The target is a DUF6193 family natural product biosynthesis protein from an unclassified Streptomyces.

Target sequence, whose residues carry no prefix: MAVVAPFLRIWELAEARERGETEAVAVRWRRLREAAARMPDTALHDLVEAAFRQERLRALSPGRSTCRLTFSRRAAPPVRDDLPGAMPVGNGRYRVRFADGRLQELDGAAQAVAVILAALPGDAVPRT

Starting antibody Fv, with heavy (H:) and light (L:) chains each numbered sequentially: VH: QVQLQQSGPGLVKPSGTLSLTCAVSGASISSGYGWSWVRQSPGRGLEWIGGIKSTGITVYSPSLKSRVTMSVDQPKNQFSLHLTSVTAADTAVYYCARNTYDLLYWGQGTLVTVSS VL: DIQLTQSPSSLSVSVGDRVTITCRASQAIGNELAWYQQKPGKAPKLLLYAARNLESGVPSRFSGSGSGTDFTLTISSLQPEDFATYYCQHSDEQIFFGGGTKVEIK

Backbone model:
């Protein structure tokens, strides 16, 4: 049978950045969605997929800080923690962390994503 | 089968530049592989330094990137490491390696000692 | 940055023993983990990739398991040539290694 290709790819992001920020962001989304889909608990996967369905969030570079889904304006370091994000907290509930450190718990991934969208600053779209 | 042969001085003075070269045989350096340097010091284990592709794309370890440069010499089928401002803490066995994706296929290693 | 913590740091074992080595990642990494074997005076050699896939030419007594943060390397019946130090690796924008597990003769 065919050998499964490894997912260990330091070069993929560097090569995507050479082609542009949009491609680097796309690589980070694909890697995060793949990683979340492999987890036994579906809570983070549900959150990531709900966020991916939103055009404004899809345009941002996603990340993960511990269990929290995070967003940044650029795919490359340094990564700033100045945009809202969220994490699962069990039983289908999610905690949104705002840029100022406030916390809000919500029922369901779609609701958490709606709150993140509403809290995005007007300048959160990546520059070309 | 790809083979890696390292060369370079085994002794470097403090504040100097550590320079190593890795000659590649059995494949072209422009075959799409990545080319990495990794070091191993007593008690600290393995530390990836960085890598380069023949296109010139580099990825450096953040802890070392201010002191590291890498280059490819396509006509000689070689890639090189330069580490500046060395101290005794840079004494280690230095390996070159071929990346297939992020997996490493290692050369034999070269001990480099930083000493007066 | 991701930290990989291997345990134990060393083992004293006998030929024929079943050996289990653990690697723990500071964040979930899916199955994106590789294992290397290093014998004294030699370069590391790839054993497993993507947590459980054996590299070509690696004996079937080696196996890997795990997903997320907790990974194991198992040698089902240790052979004399398996006394070595074992390292785990994860990669993202850089390459991270564990601190190693030395398997030595009892």
């Amino acid at each position: 049978m065919a050998v499964v290709a490894p997912f260990l790819r330091i070069w993929e992001l560097a090569e995507a950045r050479e082609r542009g920020e949009t491609e680097a962001v796309a690589v980070r989304w694909r890697r995060l969605r793949e990683a979340a889909a492999r987890m036994p608990d579906t809570a983070l996967h549900d959150l990531v997929e709900a966020a991916f369905r939103q055009e404004r969030l899809r345009a941002l570079s996603p990340g993960r800080s511990t269990c929290r889904l995070t967003f940044s304006r650029r795919a490359a370091p340094p990564v700033r923690d100045d945009l809202p994000g969220a994490m699962p907290v069990g039983n289908g509930r999610y905690r949104v962390r705002f840029a100022d450190g406030r916390l809000q718990e919500l029922d369901g991934a779609a609701q958490a994503v709606a709150v993140i969208l509403a809290a995005l600053p007007g300048d959160a779209v990546p520059r070309t | 089968q790809v083979q890696l042969q390292q060369s370079g001085p085994g002794l470097v003075k403090p504040s100097g530049t550590l320079s190593l070269t890795c000659a590649v045989s059995g494949a072209s350096i422009s075959s799409g592989y990545g080319w990495s340097w990794v070091r191993q010091s007593p008690g600290r284990g393995l530390e990836w330094i960085g890598g380069i592709k023949s296109t010139g794309i580099t990825v450096y370890s953040p802890s070392l990137k201010s002191r590291v440069t890498m280059s490819v010499d396509q006509p000689k089928n070689q890639f090189s490491l330069h580490l500046t401002s060395v101290t005794a803490a840079d004494t280690a066995v230095y390996y070159c390696a071929r990346n297939t994706y992020d997996l490493l296929y290692w050369g034999q290693g070269t001990l480099v000692t930083v000493s007066s | 940055d991701i930290q990989l913590t291997q345990s134990p740091s060393s083992l004293s074992v006998s030929v024929g023993d079943r050996v289990t080595i653990t690697c723990r990642a500071s964040q979930a990494i899916g199955n994106e983990l590789a294992w290397y074997q290093q014998k004294p005076g030699k370069a590391p050699k790839l054993l497993l990739y993507a947590a459980r896939n054996l590299e070509s030419g690696v004996p079937s007594r080696f196996s890997g398991s795990g997903s997320g943060t907790d990974f194991t390397l198992t040698i089902s019946s240790l052979q004399p040539e398996d006394f070595a130090t074992y390292y785990c690796q994860h990669s993202d924008e850089q390459i991270f290694f564990g601190g190693g597990t030395k398997v030595e003769i009892k």

All structures and outcomes here are computed predictions, not measurements.

Does H:Y101F improve recognition of the target? No, predicted recognition is about the same. This CDR-H3 tyrosine rests against L8, whereas phenylalanine, lacking the hydroxyl, only grazes W11. Neither the hydroxyl nor the L8 contact seems essential, and the starting design stays.

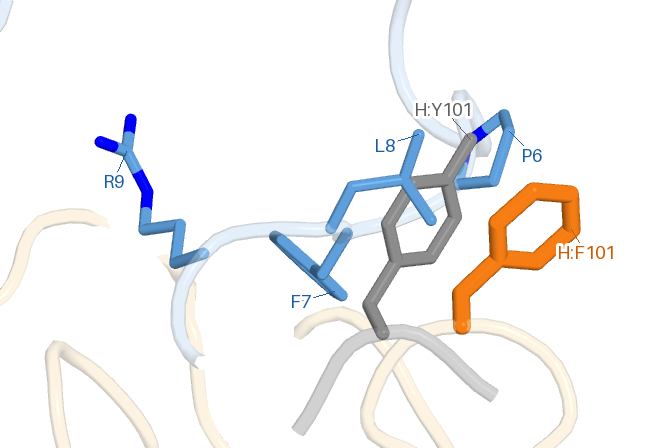
H:Y101F near P6, F7, L8 and R9, with the old side chain gray, the new one orange and target residues blue. Here and below, any dashes link polar atoms that lie close in one sampled model; only those that persist from model to model count as bonds in the text.

Does L:N53M leave binding intact? Yes, modelled binding is essentially untouched. Neither asparagine nor methionine makes steady target contact from this CDR-L2 position, and nearby L:Y49 loses its contact with V3 at no evident cost. The mutation is not kept.

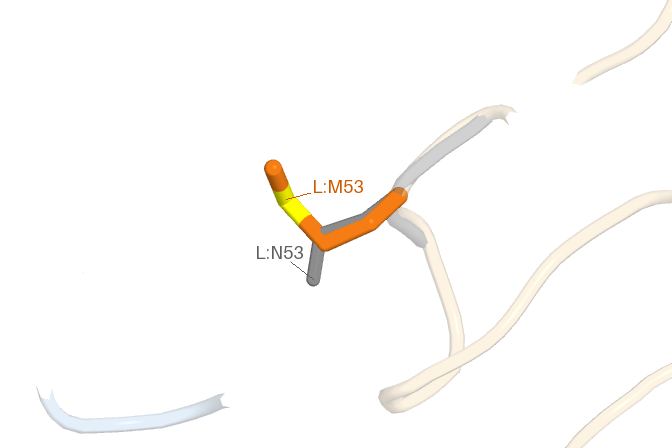
L:N53M, with the old binder laid onto the new pose and no target residue close enough to draw.

Does the H:L103S variant gain or lose affinity? It gains predicted affinity and becomes the best design so far. Neither leucine nor the smaller, polar serine steadily touches the target from this spot in CDR-H3, but the pose shifts. The H:I57 backbone now hydrogen-bonds to W11, H:V59 meets I10, and L:N31 lies against R38, while L:E32 loses its salt bridge to R38. The benefit is presumably indirect, with the smaller side chain letting the antibody settle differently.

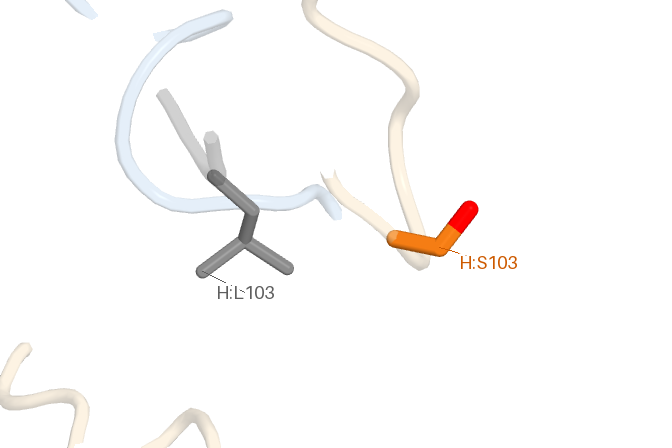
H:L103S, with the old binder laid onto the new pose and no target residue near enough to show.

What does L:E93R do to binding? It reduces predicted binding, so glutamate stays. In CDR-L3, that glutamate leans on L13 and forms a salt bridge with R28. Arginine keeps the L13 contact but brings a positive charge close to R28, probably turning attraction into repulsion. Elsewhere, L:N31 gains a hydrogen bond to R38 and H:V59 lets go of I10.

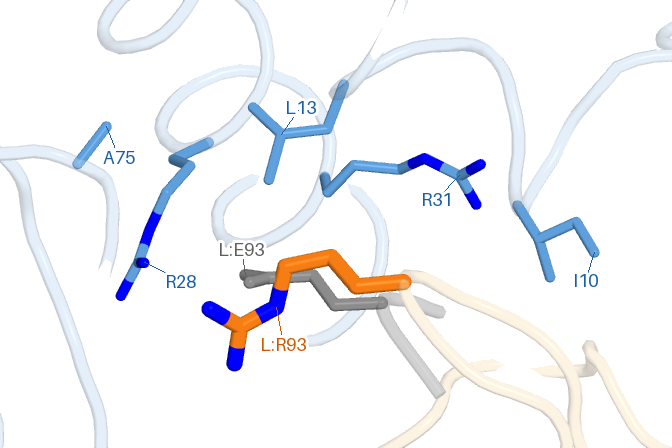
L:E93R with I10, L13, R28 and R31.

Would L:A28E help or hurt the interaction? It is predicted to hurt, and is dropped. The CDR-L1 alanine sits against M39. Glutamate touches both M39 and R64, but forms no salt bridge with the arginine. Meanwhile L:Q27 loses its packing with R64, L:N31 with R38, and H:V59 with I10. The larger side chain may unsettle a close fit.

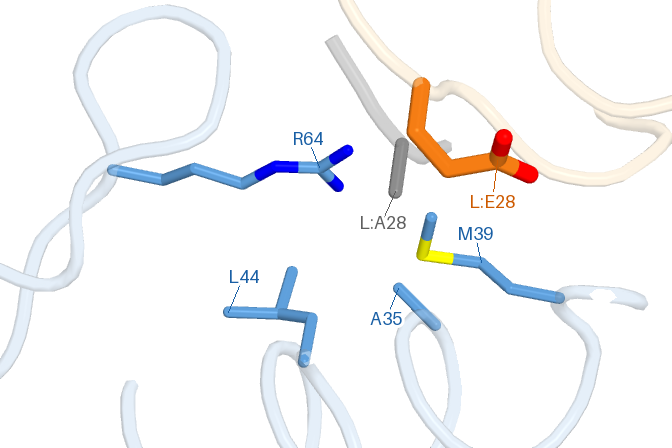
L:A28E with A35, M39, L44 and R64.

Is the H:G51F variant a better binder than the best design so far? No, it is predicted to be far poorer. This CDR-H2 glycine only brushes W11, and with phenylalanine the complex cannot be placed reliably. There are no new contacts to trust, but the ring may simply have no room. Glycine remains.

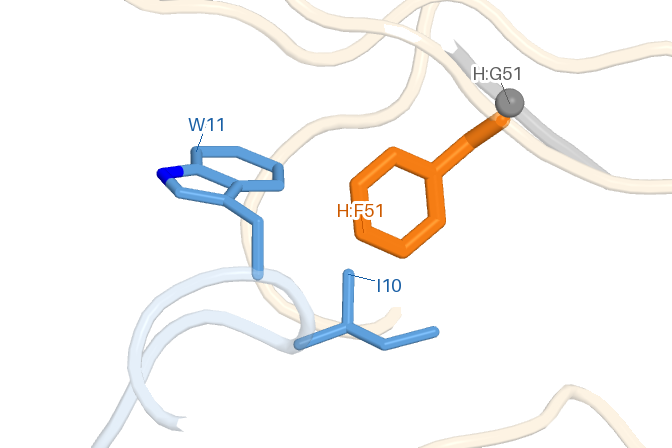
H:G51F with I10 and W11.

Does L:N31Y improve recognition? No, computed recognition hardly changes. Asparagine in CDR-L1 packs against R38, and so does tyrosine. An aromatic ring can be a good partner for arginine, but it seems to add nothing here and is not carried forward.

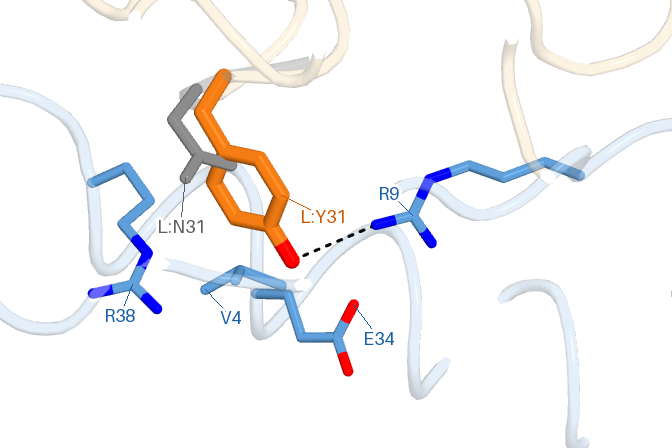
L:N31Y with V4, R9, E34 and R38.

Does binding survive L:A28H intact? No, predicted binding is impaired. Alanine's contact with M39 gives way to an uncertain pose. Since glutamate also fares worse, size is a plausible common cause, and alanine stays.

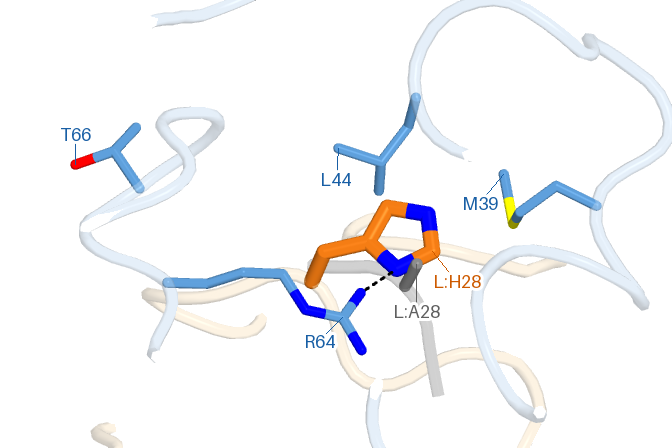
L:A28H with M39, L44, R64 and T66.

Is affinity gained or lost with H:G34F? Neither; expected affinity is about level. The CDR-H1 glycine scarcely reaches L8 and W11, while phenylalanine packs against I10, W11 and A14. The pose shifts, bringing H:K53 and H:T55 against E18, the threonine with a hydrogen bond. However, H:K53 loses its W11 contact and E15 salt bridge, and H:I57 its hydrogen bond to W11. Gains and losses appear to cancel, and the mutation is set aside.

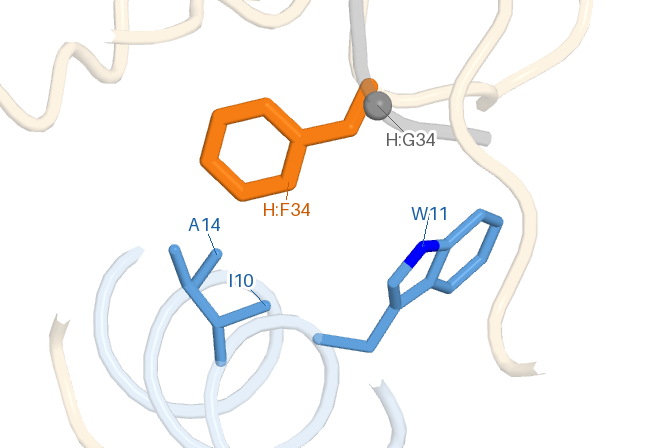
H:G34F with I10, W11 and A14, the old binder laid onto the new pose.

What is the consequence of L:N53W? Predicted binding is reduced. Asparagine has no steady partner on the target, yet tryptophan leaves the pose in doubt, so contacts do not explain the loss. Perhaps this position accepts a flexible methionine but not a broad, rigid ring. Asparagine stays.

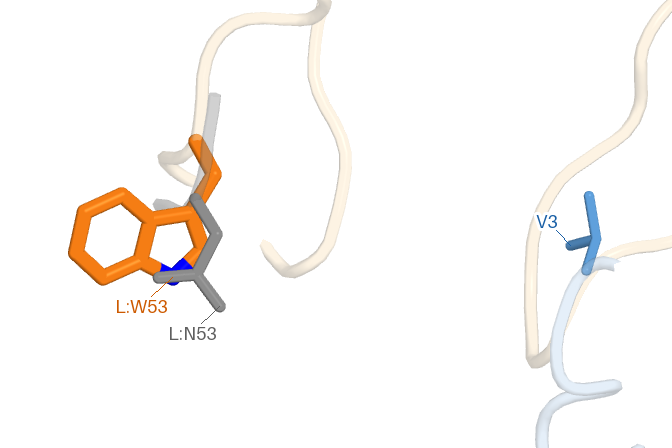
L:N53W with V3.

Would H:S36G help or hurt? Neither, in the prediction. The CDR-H1 serine just skims W11, and glycine has no steady contact. H:N99 exchanges packing on W11 for a hydrogen bond to it, and H:Y101 and H:D102 gain backbone hydrogen bonds with the F7 backbone, while H:I57 loses its bond to W11. The rearrangement brings no net benefit and is not adopted.

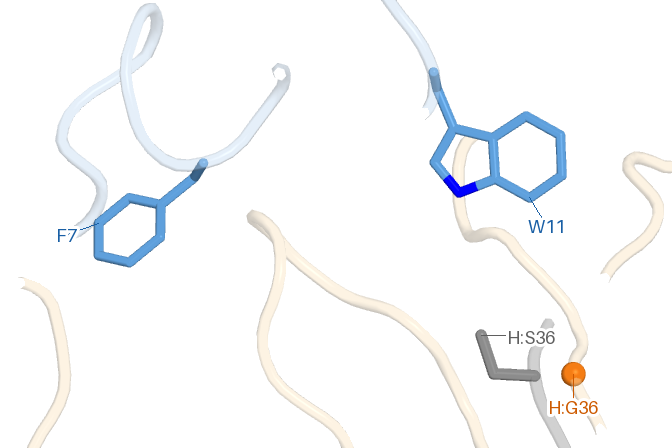
H:S36G with F7 and W11.

Does the L:E93V variant bind better than the best design so far? No, it is modelled as a poorer binder. Valine preserves the L13 contact but cannot form the R28 salt bridge. Arginine and valine both lose that bridge and both fare worse, which suggests that the negative charge matters in itself. Glutamate is retained.

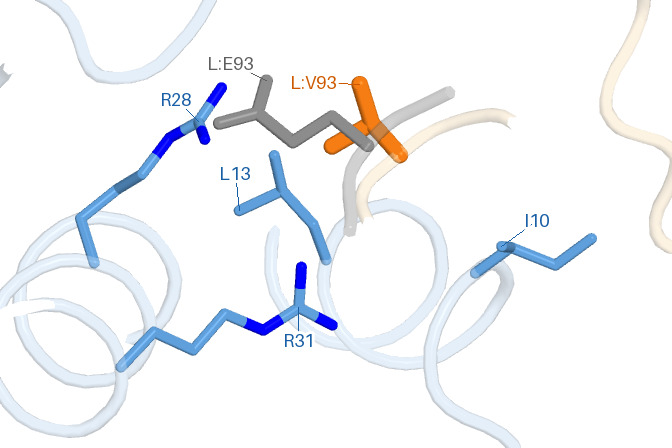
L:E93V with I10, L13, R28 and R31.

Is recognition improved by L:A34M? No, predicted recognition is much as before. Neither alanine nor the longer methionine makes lasting target contact from this CDR-L1 site, so the added length seems to buy nothing. Alanine stays.

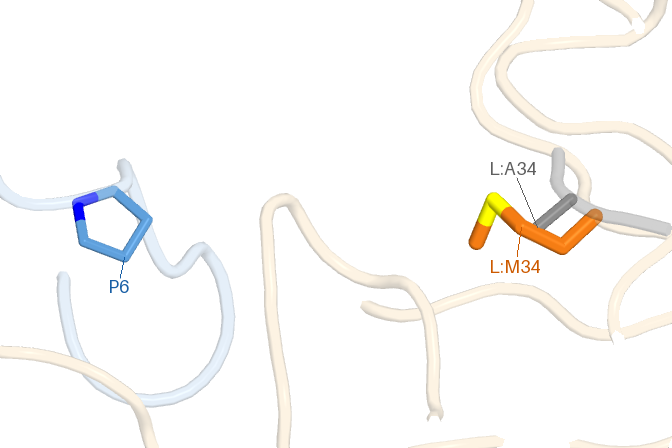
L:A34M with P6.

Does L:D92Y leave binding intact? Yes, and it is predicted to improve it. The CDR-L3 aspartate has a salt bridge with R31 and a backbone-to-backbone hydrogen bond with I10. Tyrosine gives these up, but packs against R31 and A35, hydrogen-bonds to the backbone of R31 and L32, and bonds to R31 through its own backbone. Elsewhere, L:Q27 and the L:A28 backbone gain hydrogen bonds to R64, and H:D102 gains one with F7, although the H:V59 contact with I10 and the L:E93 contact with L13 lapse. A ring with a polar tip apparently suits this helix better than a charge does. The variant, which also carries H:L103S, is now the best design so far.

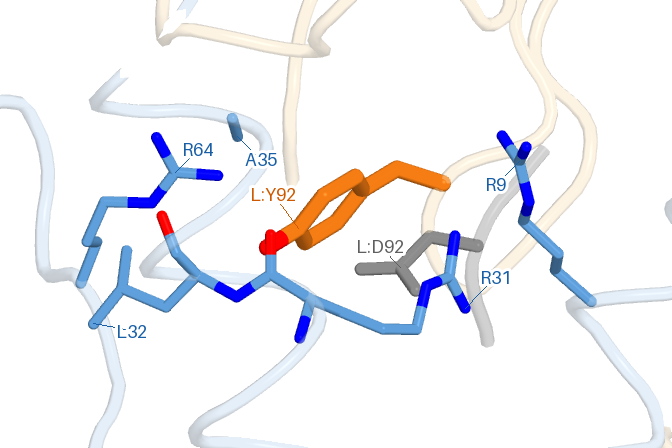
L:D92Y with R9, R31, L32, A35 and R64.

Does H:G51L gain or lose affinity? It loses a great deal of predicted affinity and is discarded. Glycine's faint touch on W11 again gives way to an unreliable pose. Leucine does as phenylalanine did, suggesting that this site cannot take bulk, aromatic or otherwise.

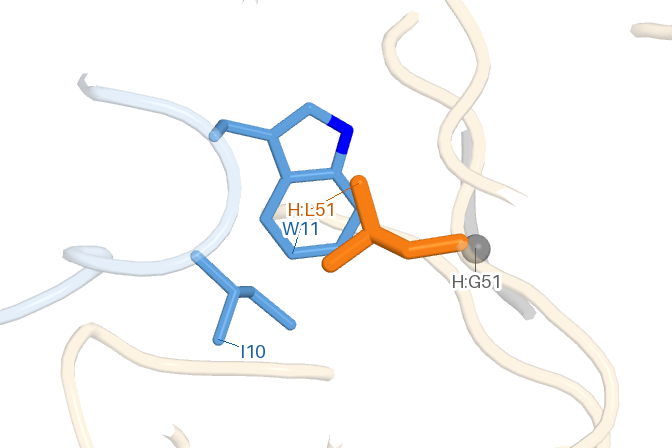
H:G51L with I10 and W11, the variant laid onto the earlier design's pose.

What does L:Q27E mean for binding? Predicted binding is greatly enhanced, and the mutation is kept. The CDR-L1 glutamine packs against R64 and hydrogen-bonds to it. Glutamate keeps the packing but bonds instead to the backbone of T66 and C67, while H:I57 gains contact with A14. No salt bridge to R64 appears. The likelier explanation is that the carboxylate is a strong acceptor for the backbone NH groups of this loop.

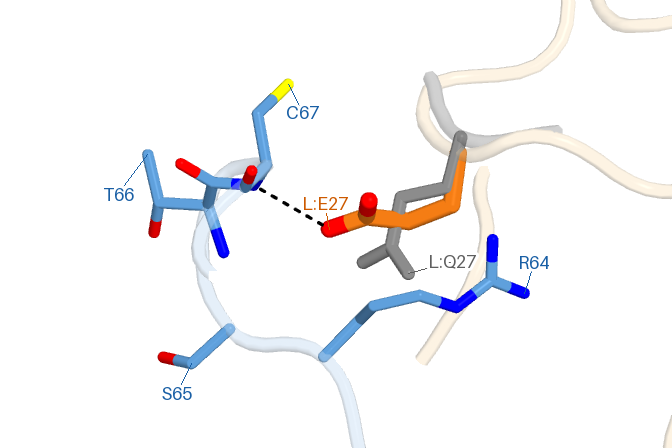
L:Q27E with R64, S65, T66 and C67.

The best design overall combines H:L103S, L:D92Y and L:Q27E. It has a confidently modelled interface and is predicted to bind far better than the starting antibody.

Final sequence: VH: QVQLQQSGPGLVKPSGTLSLTCAVSGASISSGYGWSWVRQSPGRGLEWIGGIKSTGITVYSPSLKSRVTMSVDQPKNQFSLHLTSVTAADTAVYYCARNTYDSLYWGQGTLVTVSS VL: DIQLTQSPSSLSVSVGDRVTITCRASEAIGNELAWYQQKPGKAPKLLLYAARNLESGVPSRFSGSGSGTDFTLTISSLQPEDFATYYCQHSYEQIFFGGGTKVEIK

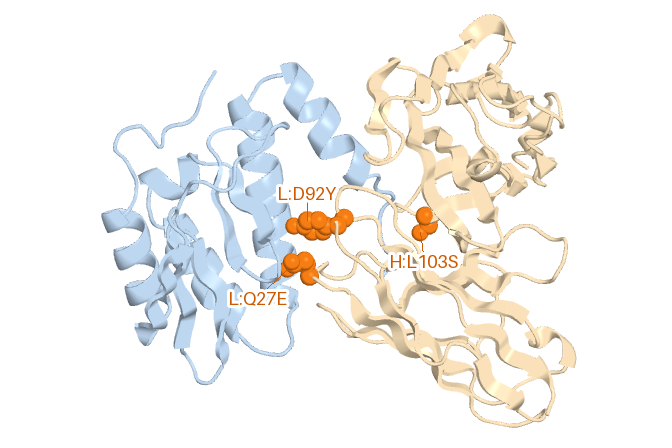
The final complex, with the target pale blue, the binder pale orange and the side chains that differ from the start as orange spheres.

So what does this target want from a binder? The predictions favor a light chain with glutamate at L:27 for the T66 and C67 backbone, a small alanine at L:28 against M39, tyrosine at L:92 along R31 and A35, and glutamate at L:93 opposite R28. L:E32 adds salt bridges to R9 and R31.

In the heavy chain, they favor a small serine at H:103 and glycine at H:51, and accept either tyrosine or phenylalanine at H:101. The final model also pairs H:D102 with R9 and H:K53 with E15, while H:W48 and L:I95 cover I10, H:V59 meets W11, and H:I57 lies along A14, E15 and E18. These last positions are never varied, so their importance is inferred from contacts alone.

The predictions argue against bulk at H:51, larger side chains at L:28, tryptophan at L:53, and giving up the negative charge at L:93. An acid near an arginine is no guarantee, as L:28 and L:92 show: the favored side chains appear to be those that fit the available space, with polar groups that reach a partner, including the target's backbone.